Shaping a nanobody against SigX

Our starting design is a nanobody of 114 residues that sits against a mostly helical surface of SigX, an RNA polymerase sigma factor from Bacillales. Every structure and outcome here is computed by a prediction model rather than measured, and real binding may differ.

The target sequence, which may be one domain of the protein: MPKRELEDWYNAYSTTIYQYVFFLVRDVELAEDITQETFYRAYKQAARFRQQASVKTWLHRIARNAAYDELRRKRLIAFVTFTKQHEPQMDDLVLRSLLTKELHSKLYQAISQLKLVYRDVLVLRYIEELSVKDTAQILGFSESKVKRTAARALQSLTTIMKERGWDDEMAR

The starting nanobody: QVQLVETGGGLVQPGGSLRLSCTASGFTLSIDPVTWYRQAPGKQRELVAVIFPSGKLKNYTDSVRGRFTISRDNTKNMVYLQMNSLKPEDTAVYYCNVFLSSSWGQGTQVTVSS

Structure prediction before any mutation:
């Protein structure tokens, strides 16, 4: 793969990939490492990439695989150490990269509390702005499974938000 | 590829009302949360309101709570922002968006002049 092409992809997508990975792993240093690993894997695989999907979609698939590999590894380590719950650092990073208001930050925090598959589908669809088709390719789901999973994820999100003081307008 | 269009802005006196509309061309909004944002001159965009697909779950930023109402009509593929009791500080360009997307349309100008 030409060095210039990889540099172009890194310049175009590294921030986007970092944002996606951060929502998955919720750890600044780990998300930085996985972002670099994503582009290293992309470099190694570039000769086999033949536009079966967009570059953006392809990079997200690599990023997801790298992130899930690391989450499986950390789960084993955390089980062995029998240790403390890791606190997410989402708020500081989200505020710096997005410069968001209080309502926006609450939505991002609520998404970060979802279980992994729900976080993944909502972030791909609504933050990374990938289509149902491209999201399906990244997740290894059918398009109908993406839609069902997103609907369930939104329901779970509404439950979290109601617990945080959101009111159903129908009650008024 | 797909585009949201904001309409309904205008010039209004303090205490007045406007109804903004958001529609999609080329796709259906009925399965997506929709947000309204606003941006005053020289300020950062801020999230104003969000409505979830059923239309039952909504929320607002504190400065508009009780004055603004977000609603949707999925049969018409429309989302609305009813703005009542408008204040000069509500002056901004208003944008609708698919949930937390960073893709922006042209917006619609709302000006509240004393």
């Amino acid at each position: 793969m030409p060095k210039r092409e990889l540099e172009d992809w890194y310049n175009a997508y590294s921030t986007t990939i970092y944002q996606y990975v951060f929502f998955l792993v919720r750890d600044v240093e780990l998300a930085e490492d996985i972002t670099q690993e994503t582009f290293y894997r992309a470099y190694k695989q570039a000769a086999r990439f033949r536009q079966q999907a967009s570059v953006k979609t392809w990079l997200h698939r690599i990023a997801r695989n790298a992130a899930y590999d690391e989450l499986r590894r950390k789960r084993l380590i955390a089980f062995v150490t029998f240790t403390k719950q890791h606190e997410p650092q989402m708020d500081d990073l989200v505020l710096r990269s997005l410069l968001t208001k209080e309502l926006h930050s609450k939505l991002y925090q609520a998404i970060s509390q979802l279980k992994l598959v729900y976080r993944d589908v909502l972030v791909l669809r609504y933050i990374e702005e990938l289509s149902v088709k491209d999201t399906a390719q990244i997740l290894g789901f059918s398009e109908s499974k993406v839609k069902r999973t997103a609907a369930r994820a939104l329901q779970s999100l509404t439950t979290i938000m109601k617990e945080r003081g959101w009111d159903d307008e129908m009650a008024r | 590829q797909v585009q949201l269009v904001e309409t309904g802005g205008g010039l209004v006196q303090p205490g007045g009302s406007l109804r903004l509309s958001c529609t999609a061309s080329g796709f259906t909004l009925s399965i997506d949360p929709v947000t309204w944002y606003r941006q005053a001159p020289g300020k950062q965009r801020e999230l104003v309101a969000v409505i979830f697909p059923s239309g039952k779950l909504k929320n607002y930023t504190d400065s508009v709570r009780g004055r603004f109402t977000i609603s949707r009509d999925n049969t018409k593929n429309m989302v609305y922002l009813q703005m009542n009791s408008l204040k000069p500080e509500d002056t901004a360009v208003y944008y609708c968006n698919v949930f937390l997307s960073s893709s922006w349309g042209q917006g619609t100008q709302v000006t509240v002049s004393s």

Residues are numbered sequentially along each chain, not by an antibody scheme. The binder's P33 in CDR1, F52 and P53 in CDR2, and F99 and L100 in CDR3 cover a hydrophobic surface that includes the target's L107, Y108, Y126, I127, L154 and L157. Binder D32 forms a salt bridge with target R125, and three CDR3 serines, S101 to S103, hydrogen-bond to target E129. Each mutant is made from the best design so far, the incumbent, and compared with it.

What happens with P33Q, which replaces the CDR1 proline with glutamine? The mutant is less likely to bind, by the model. Proline rests against target Y126 and L154, whereas the glutamine version cannot be placed reliably. A flexible, polar side chain may be a poor substitute for a compact ring that also restrains the loop.

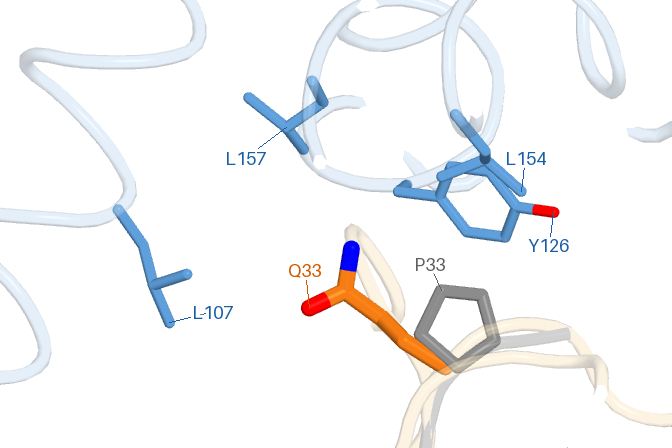
P33Q is laid onto the earlier pose near target L107, Y126, L154 and L157, with the old side chain gray, the new one orange and target residues blue. Here and below, any dashes link polar atoms that lie close in one sampled model; the text goes by what most predictions agree on, which may be fewer bonds.

What about glutamine in CDR2, as L57Q? The model finds this mutant more likely to bind, and it becomes the incumbent. Leucine touches target T158, K162 and W166, while glutamine keeps only T158. The pose shifts, bringing binder I31 to target K147 and binder Y37 to target L103 and H104, as other contacts lapse, including binder E46 with target K101. The benefit may come from this reseating more than from the glutamine's own contact.

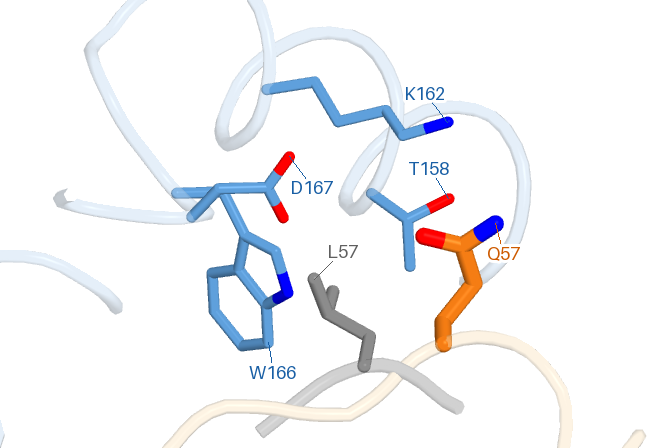
L57Q is shown with target T158, K162, W166 and D167.

How does D32K/S101F fare, reversing a CDR1 charge and adding a ring to CDR3? Predicted binding becomes far less likely, and no dependable pose emerges. In the incumbent, D32 pairs with target R125 and hydrogen-bonds to target Y126, while S101 hydrogen-bonds to target E129. Lysine could repel the arginine, and a phenylalanine side chain cannot replace serine's hydrogen bond, but we cannot divide the blame.

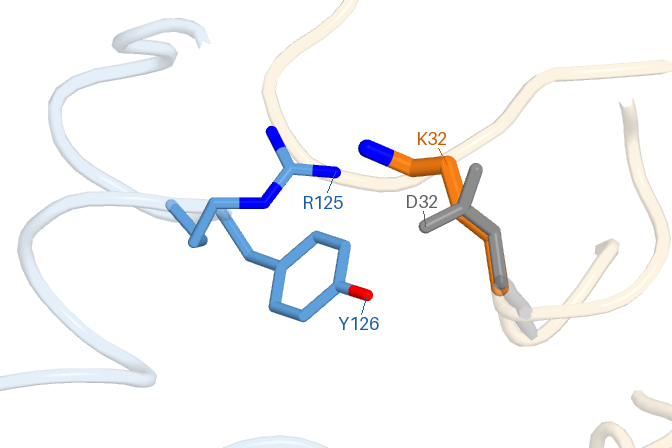
D32K is overlaid on the earlier pose beside target R125 and Y126.

What do you expect from N59D/V98R, with new charges in CDR2 and CDR3? This mutant is far less likely to bind, according to the model, which cannot settle on a placement. Binder N59 lies against target W166 and hydrogen-bonds to its backbone, and binder V98 touches target Y126. Burying a charge at either spot could be costly, though the pair does not tell us which matters.

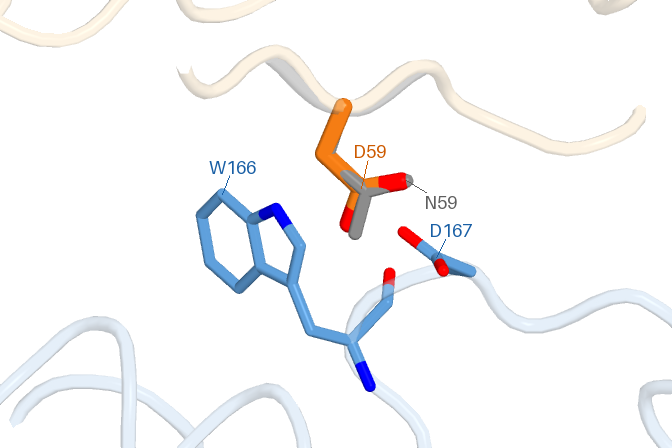
N59D is laid onto the earlier pose with target W166 and D167.

And if we exchange one positive residue for another in CDR2, with K58R? By the model, binding is about as likely as before, so the incumbent stays. Lysine only grazes target W166, and arginine only grazes target D167, D168, A171 and R172. Neither has a firm hold in this pose, which plausibly explains the tie.

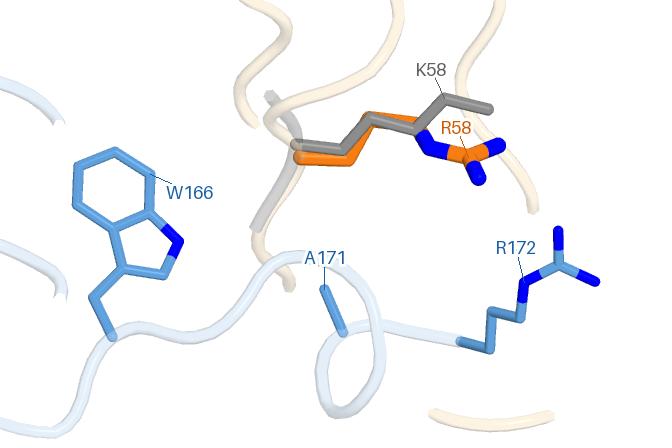
K58R appears with target W166, A171 and R172.

What does V98W do in CDR3? It leaves the design less likely to bind in the prediction. Valine meets only target Y126, while tryptophan also reaches target R125 and E129. Elsewhere, binder F99 gains target L154 and binder F52 loses target W166. The large ring may disturb the surrounding fit, and its wider reach alone does not explain the result.

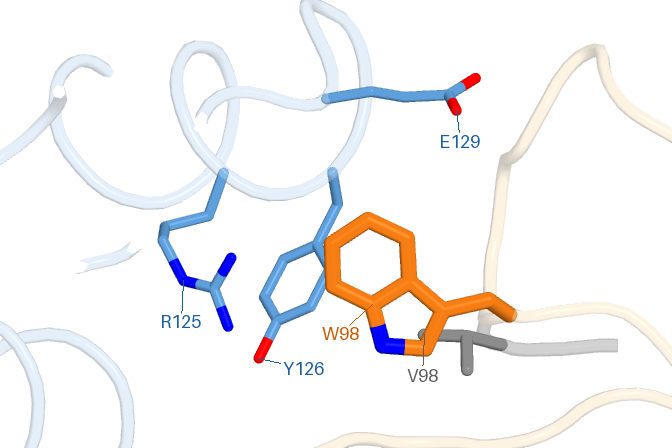
V98W is drawn with target R125, Y126 and E129.

How about L100F, two places along the same loop? The model rates it less likely to bind. Phenylalanine keeps leucine's contacts with target H104, L107 and Y108 and adds I127. Binder L47 and V50 gain contacts too, but binder I31 and Y37 give some up, and the salt bridge from binder D32 to target R125 disappears. Making room for the ring may cost more across the interface than it returns locally.

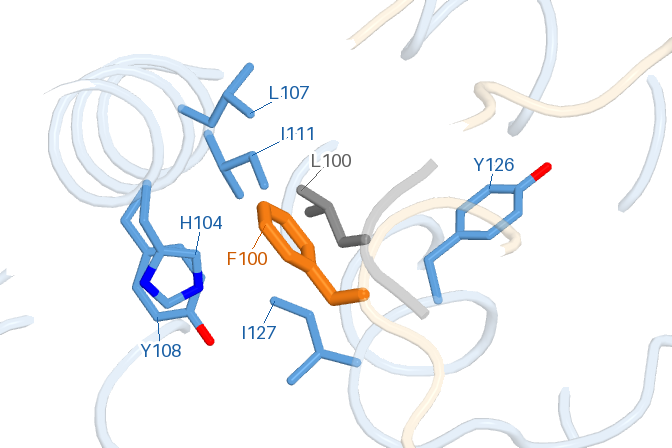
L100F is shown among target H104, L107, Y108, I111, Y126 and I127.

Where does P53R/Q57Y take us, with two larger side chains in CDR2? The mutant is predicted to be far less likely to bind, and its position on the target is uncertain. Binder P53 normally rests on target L154, and binder Q57 on target T158. Crowding against that helix or losing proline's stiffness could be responsible, but neither mutation is tested alone.

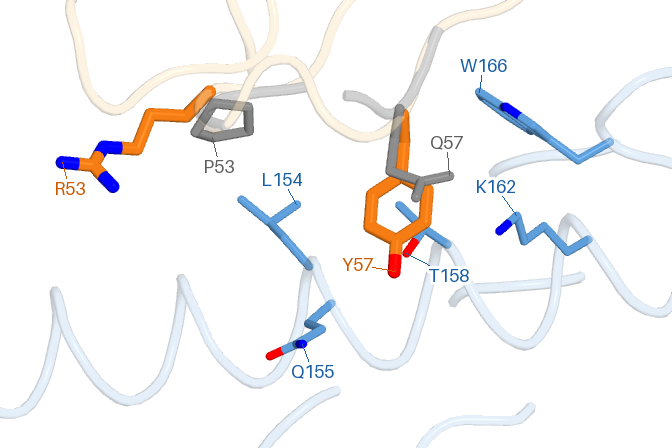
P53R/Q57Y is overlaid on the earlier pose near target L154, Q155, T158, K162 and W166.

What if the CDR2 phenylalanine becomes threonine, F52T? Binding is far less likely, by the model. The ring spans target L154, T158 and W166, and without it no convincing pose is found. Threonine is probably too short and too polar to cover this largely hydrophobic patch.

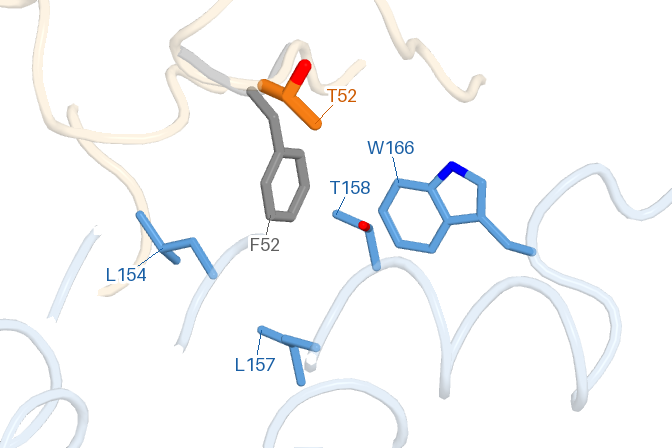
F52T is laid onto the earlier pose with target L154, L157, T158 and W166.

What follows from D32N, which keeps the shape of the CDR1 aspartate but removes its charge? The model judges the mutant far less likely to bind and cannot place it with confidence. Asparagine could in principle still hydrogen-bond to target Y126, but it cannot form aspartate's salt bridge with target R125. That suggests the carboxylate itself matters.

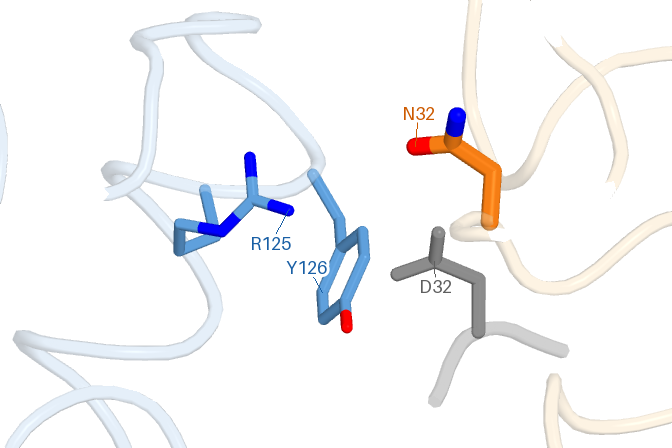
D32N is shown beside target R125 and Y126.

What happens when N59G removes a CDR2 side chain altogether? This mutant is more likely to bind, by the model, and the incumbent now carries L57Q/N59G. Asparagine's contacts with target W166 go, and glycine merely brushes target L103 and D168. The pose shifts so that binder K58 makes a backbone-to-backbone hydrogen bond with target D168, while binder L47 and V50 meet target H104 and L103, respectively. In exchange, binder Y37 loses both of those helix residues, and binder L100 loses target H104. Glycine's small size or flexibility may let CDR2 lie along the target's loop.

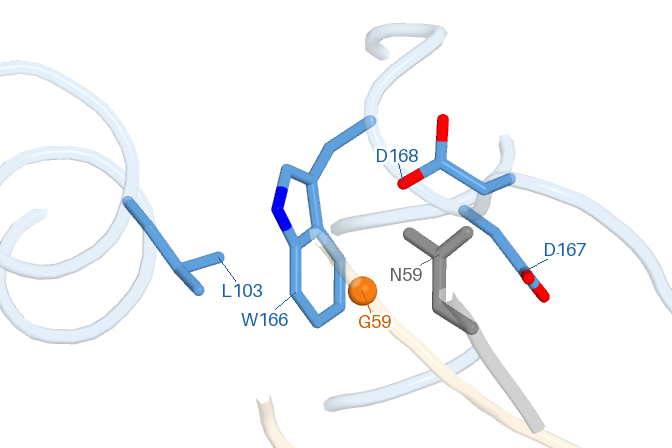
N59G appears with target L103, W166, D167 and D168.

How does CDR3 respond to V98M? In the model, the mutant is less likely to bind. Valine's contact with target Y126 vanishes, and methionine finds no lasting partner. Binder Y37 and L100 return to target H104, but binder L47 and V50 lose their new contacts, and a hydrogen bond from the backbone of binder Y60 to target D168 is lost. Taken with tryptophan, this suggests that a compact side chain suits position 98.

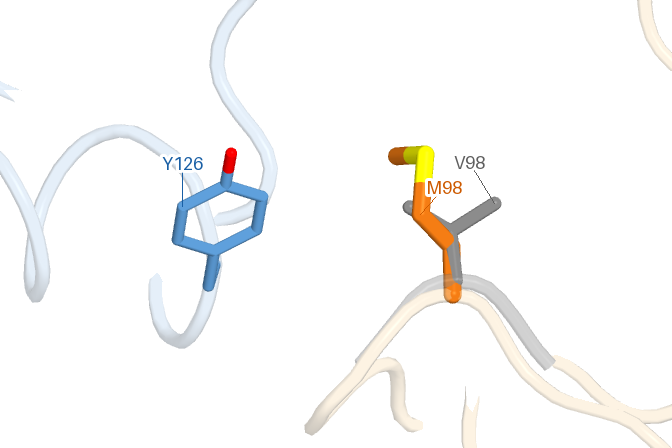
V98M is drawn next to target Y126.

What would you predict for P53I/S101T, placing branched side chains in CDR2 and CDR3? The computed answer is that it is far less likely to bind. Isoleucine still touches target L154. Threonine keeps the backbone hydrogen bond with target Y126 but lacks serine's hydrogen bond to target E129. Binder K58 and Y60 also lose their backbone bonds to target D168. These polar losses may explain the drop, though we cannot assign it to either mutation.

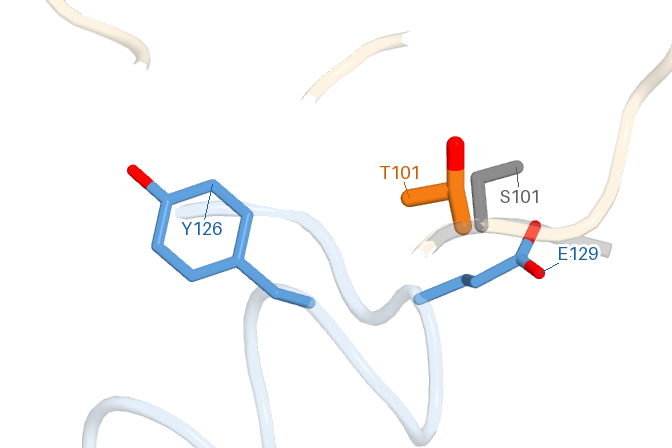
S101T is shown with target Y126 and E129.

What about P33I, a hydrophobic replacement in CDR1? The model makes this mutant far less likely to bind. The nanobody adopts a different pose, with isoleucine against target T15 and Y18 instead of proline's partners, Y126 and L154. Since both a polar and a hydrophobic substitute fall short, proline's shape and backbone restraint seem to be what counts.

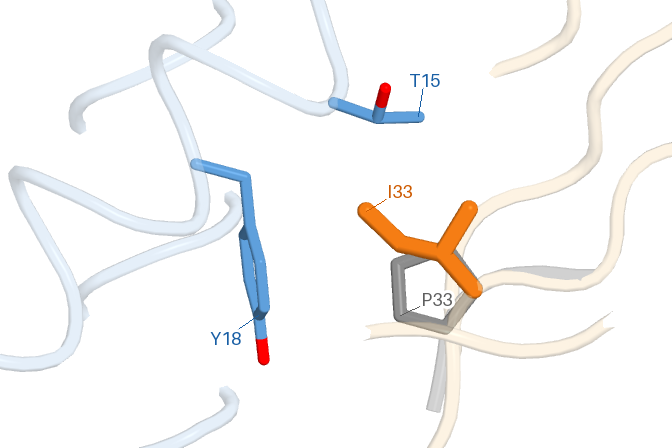
P33I is shown by target T15 and Y18, with the old binder laid onto the new pose.

What comes of K56V in CDR2? Binding becomes less likely, by the model. Lysine only skims target E169, M170 and A171, and valine has no consistent contact. Yet the pose shifts: binder Y37 replaces L47 and V50 against target L103, and binder K58 loses its backbone bond to target D168. A residue at the rim may therefore influence how the whole loop sits.

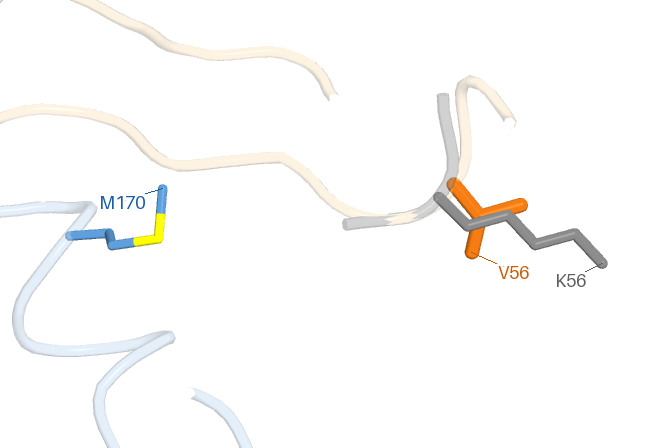
K56V is drawn near target M170.

And K56I, one carbon larger than valine? It too is predicted to be less likely to bind. Isoleucine makes only glancing contact with target D168, and binder Y37 takes over target L103 and H104 as binder L47 and V50 lose contacts there. Both substitutes are uncharged and branch near the backbone, so either lysine's charge or its flexibility could be what they lack.

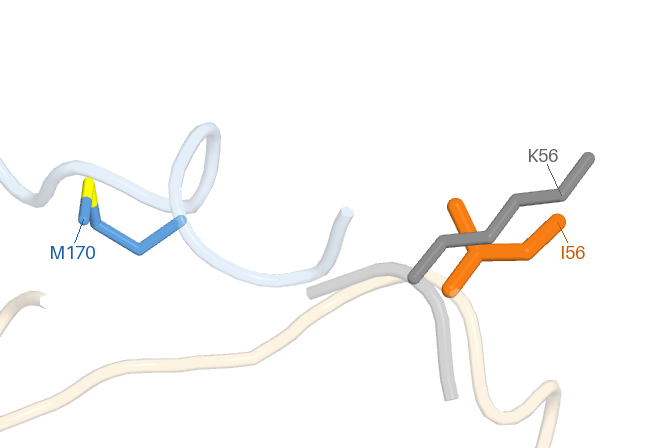
K56I is drawn near target M170.

How does I31E/K58R fare, with an acid in CDR1 and arginine in CDR2? By the model it is more likely to bind, and both mutations join the incumbent. Like isoleucine, glutamate lightly touches target Y126 and L154, but it also brushes target K147, whose positive charge may attract it. Arginine preserves the backbone bond with target D168 and adds contact with target M170. K58R alone makes little difference in the earlier pose, but that comparison predates N59G, so neither mutation can claim the credit here.

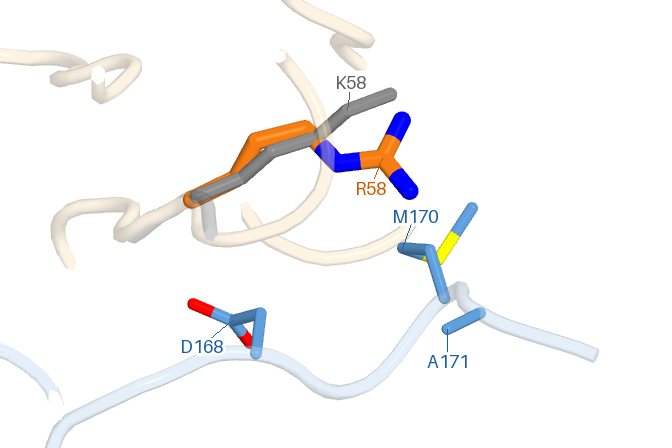
K58R appears with target D168, M170 and A171.

What does an aromatic ring do in CDR1, as D32Y? The mutant is far less likely to bind, says the model, and has no trustworthy pose. In this incumbent, D32 lies against target Y126 and hydrogen-bonds to it, without the earlier salt bridge to target R125. Tyrosine may be too bulky, and the asparagine result suggests that losing the charge also matters.

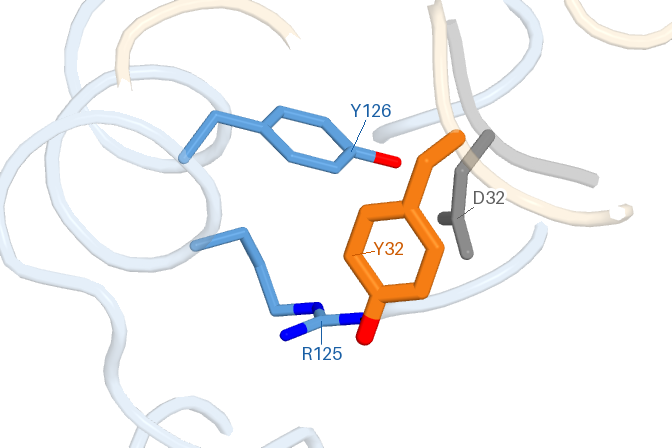
D32Y is shown beside target R125 and Y126.

The best design overall is thus I31E/L57Q/K58R/N59G. The model finds it far more likely to bind than the starting nanobody and is confident in its interface.

Its sequence: QVQLVETGGGLVQPGGSLRLSCTASGFTLSEDPVTWYRQAPGKQRELVAVIFPSGKQRGYTDSVRGRFTISRDNTKNMVYLQMNSLKPEDTAVYYCNVFLSSSWGQGTQVTVSS

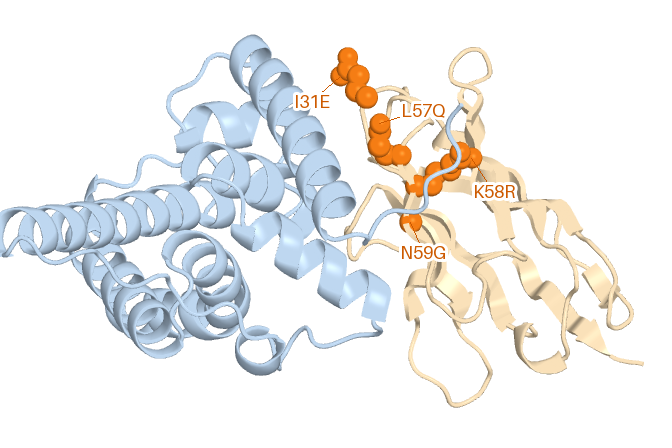
The final complex is shown with the target pale blue, the binder pale orange and the side chains that differ from the start as orange spheres.

So what does SigX want from a binder? The predictions favor a closely fitted hydrophobic center. The binder's aromatic F52 covers target L154, L157, T158 and M161, with prolines at binder positions 33 and 53 also meeting target L154. In CDR3, compact V98, aromatic F99 and aliphatic L100 together cover target L107, Y108, Y126 and I127. The support for P53 comes only from paired mutations, and that for F99 from its contacts alone.

Around that center, the predictions favor aspartate at binder position 32 beside target Y126 and retain the CDR3 serines that hydrogen-bond to target E129. They also favor a CDR2 with lysine at 56, glutamine at 57 and glycine at 59, in a pose where the backbones of binder R58 and Y60 bond to target D168 and binder R65 forms a salt bridge with it. Binder E31 and R58 are favored as a pair. The changes to avoid, by the model, are replacing binder D32 or P33, trading the ring at 52 for a small polar group, enlarging 98 or 100, and putting a branched hydrophobic side chain at 56.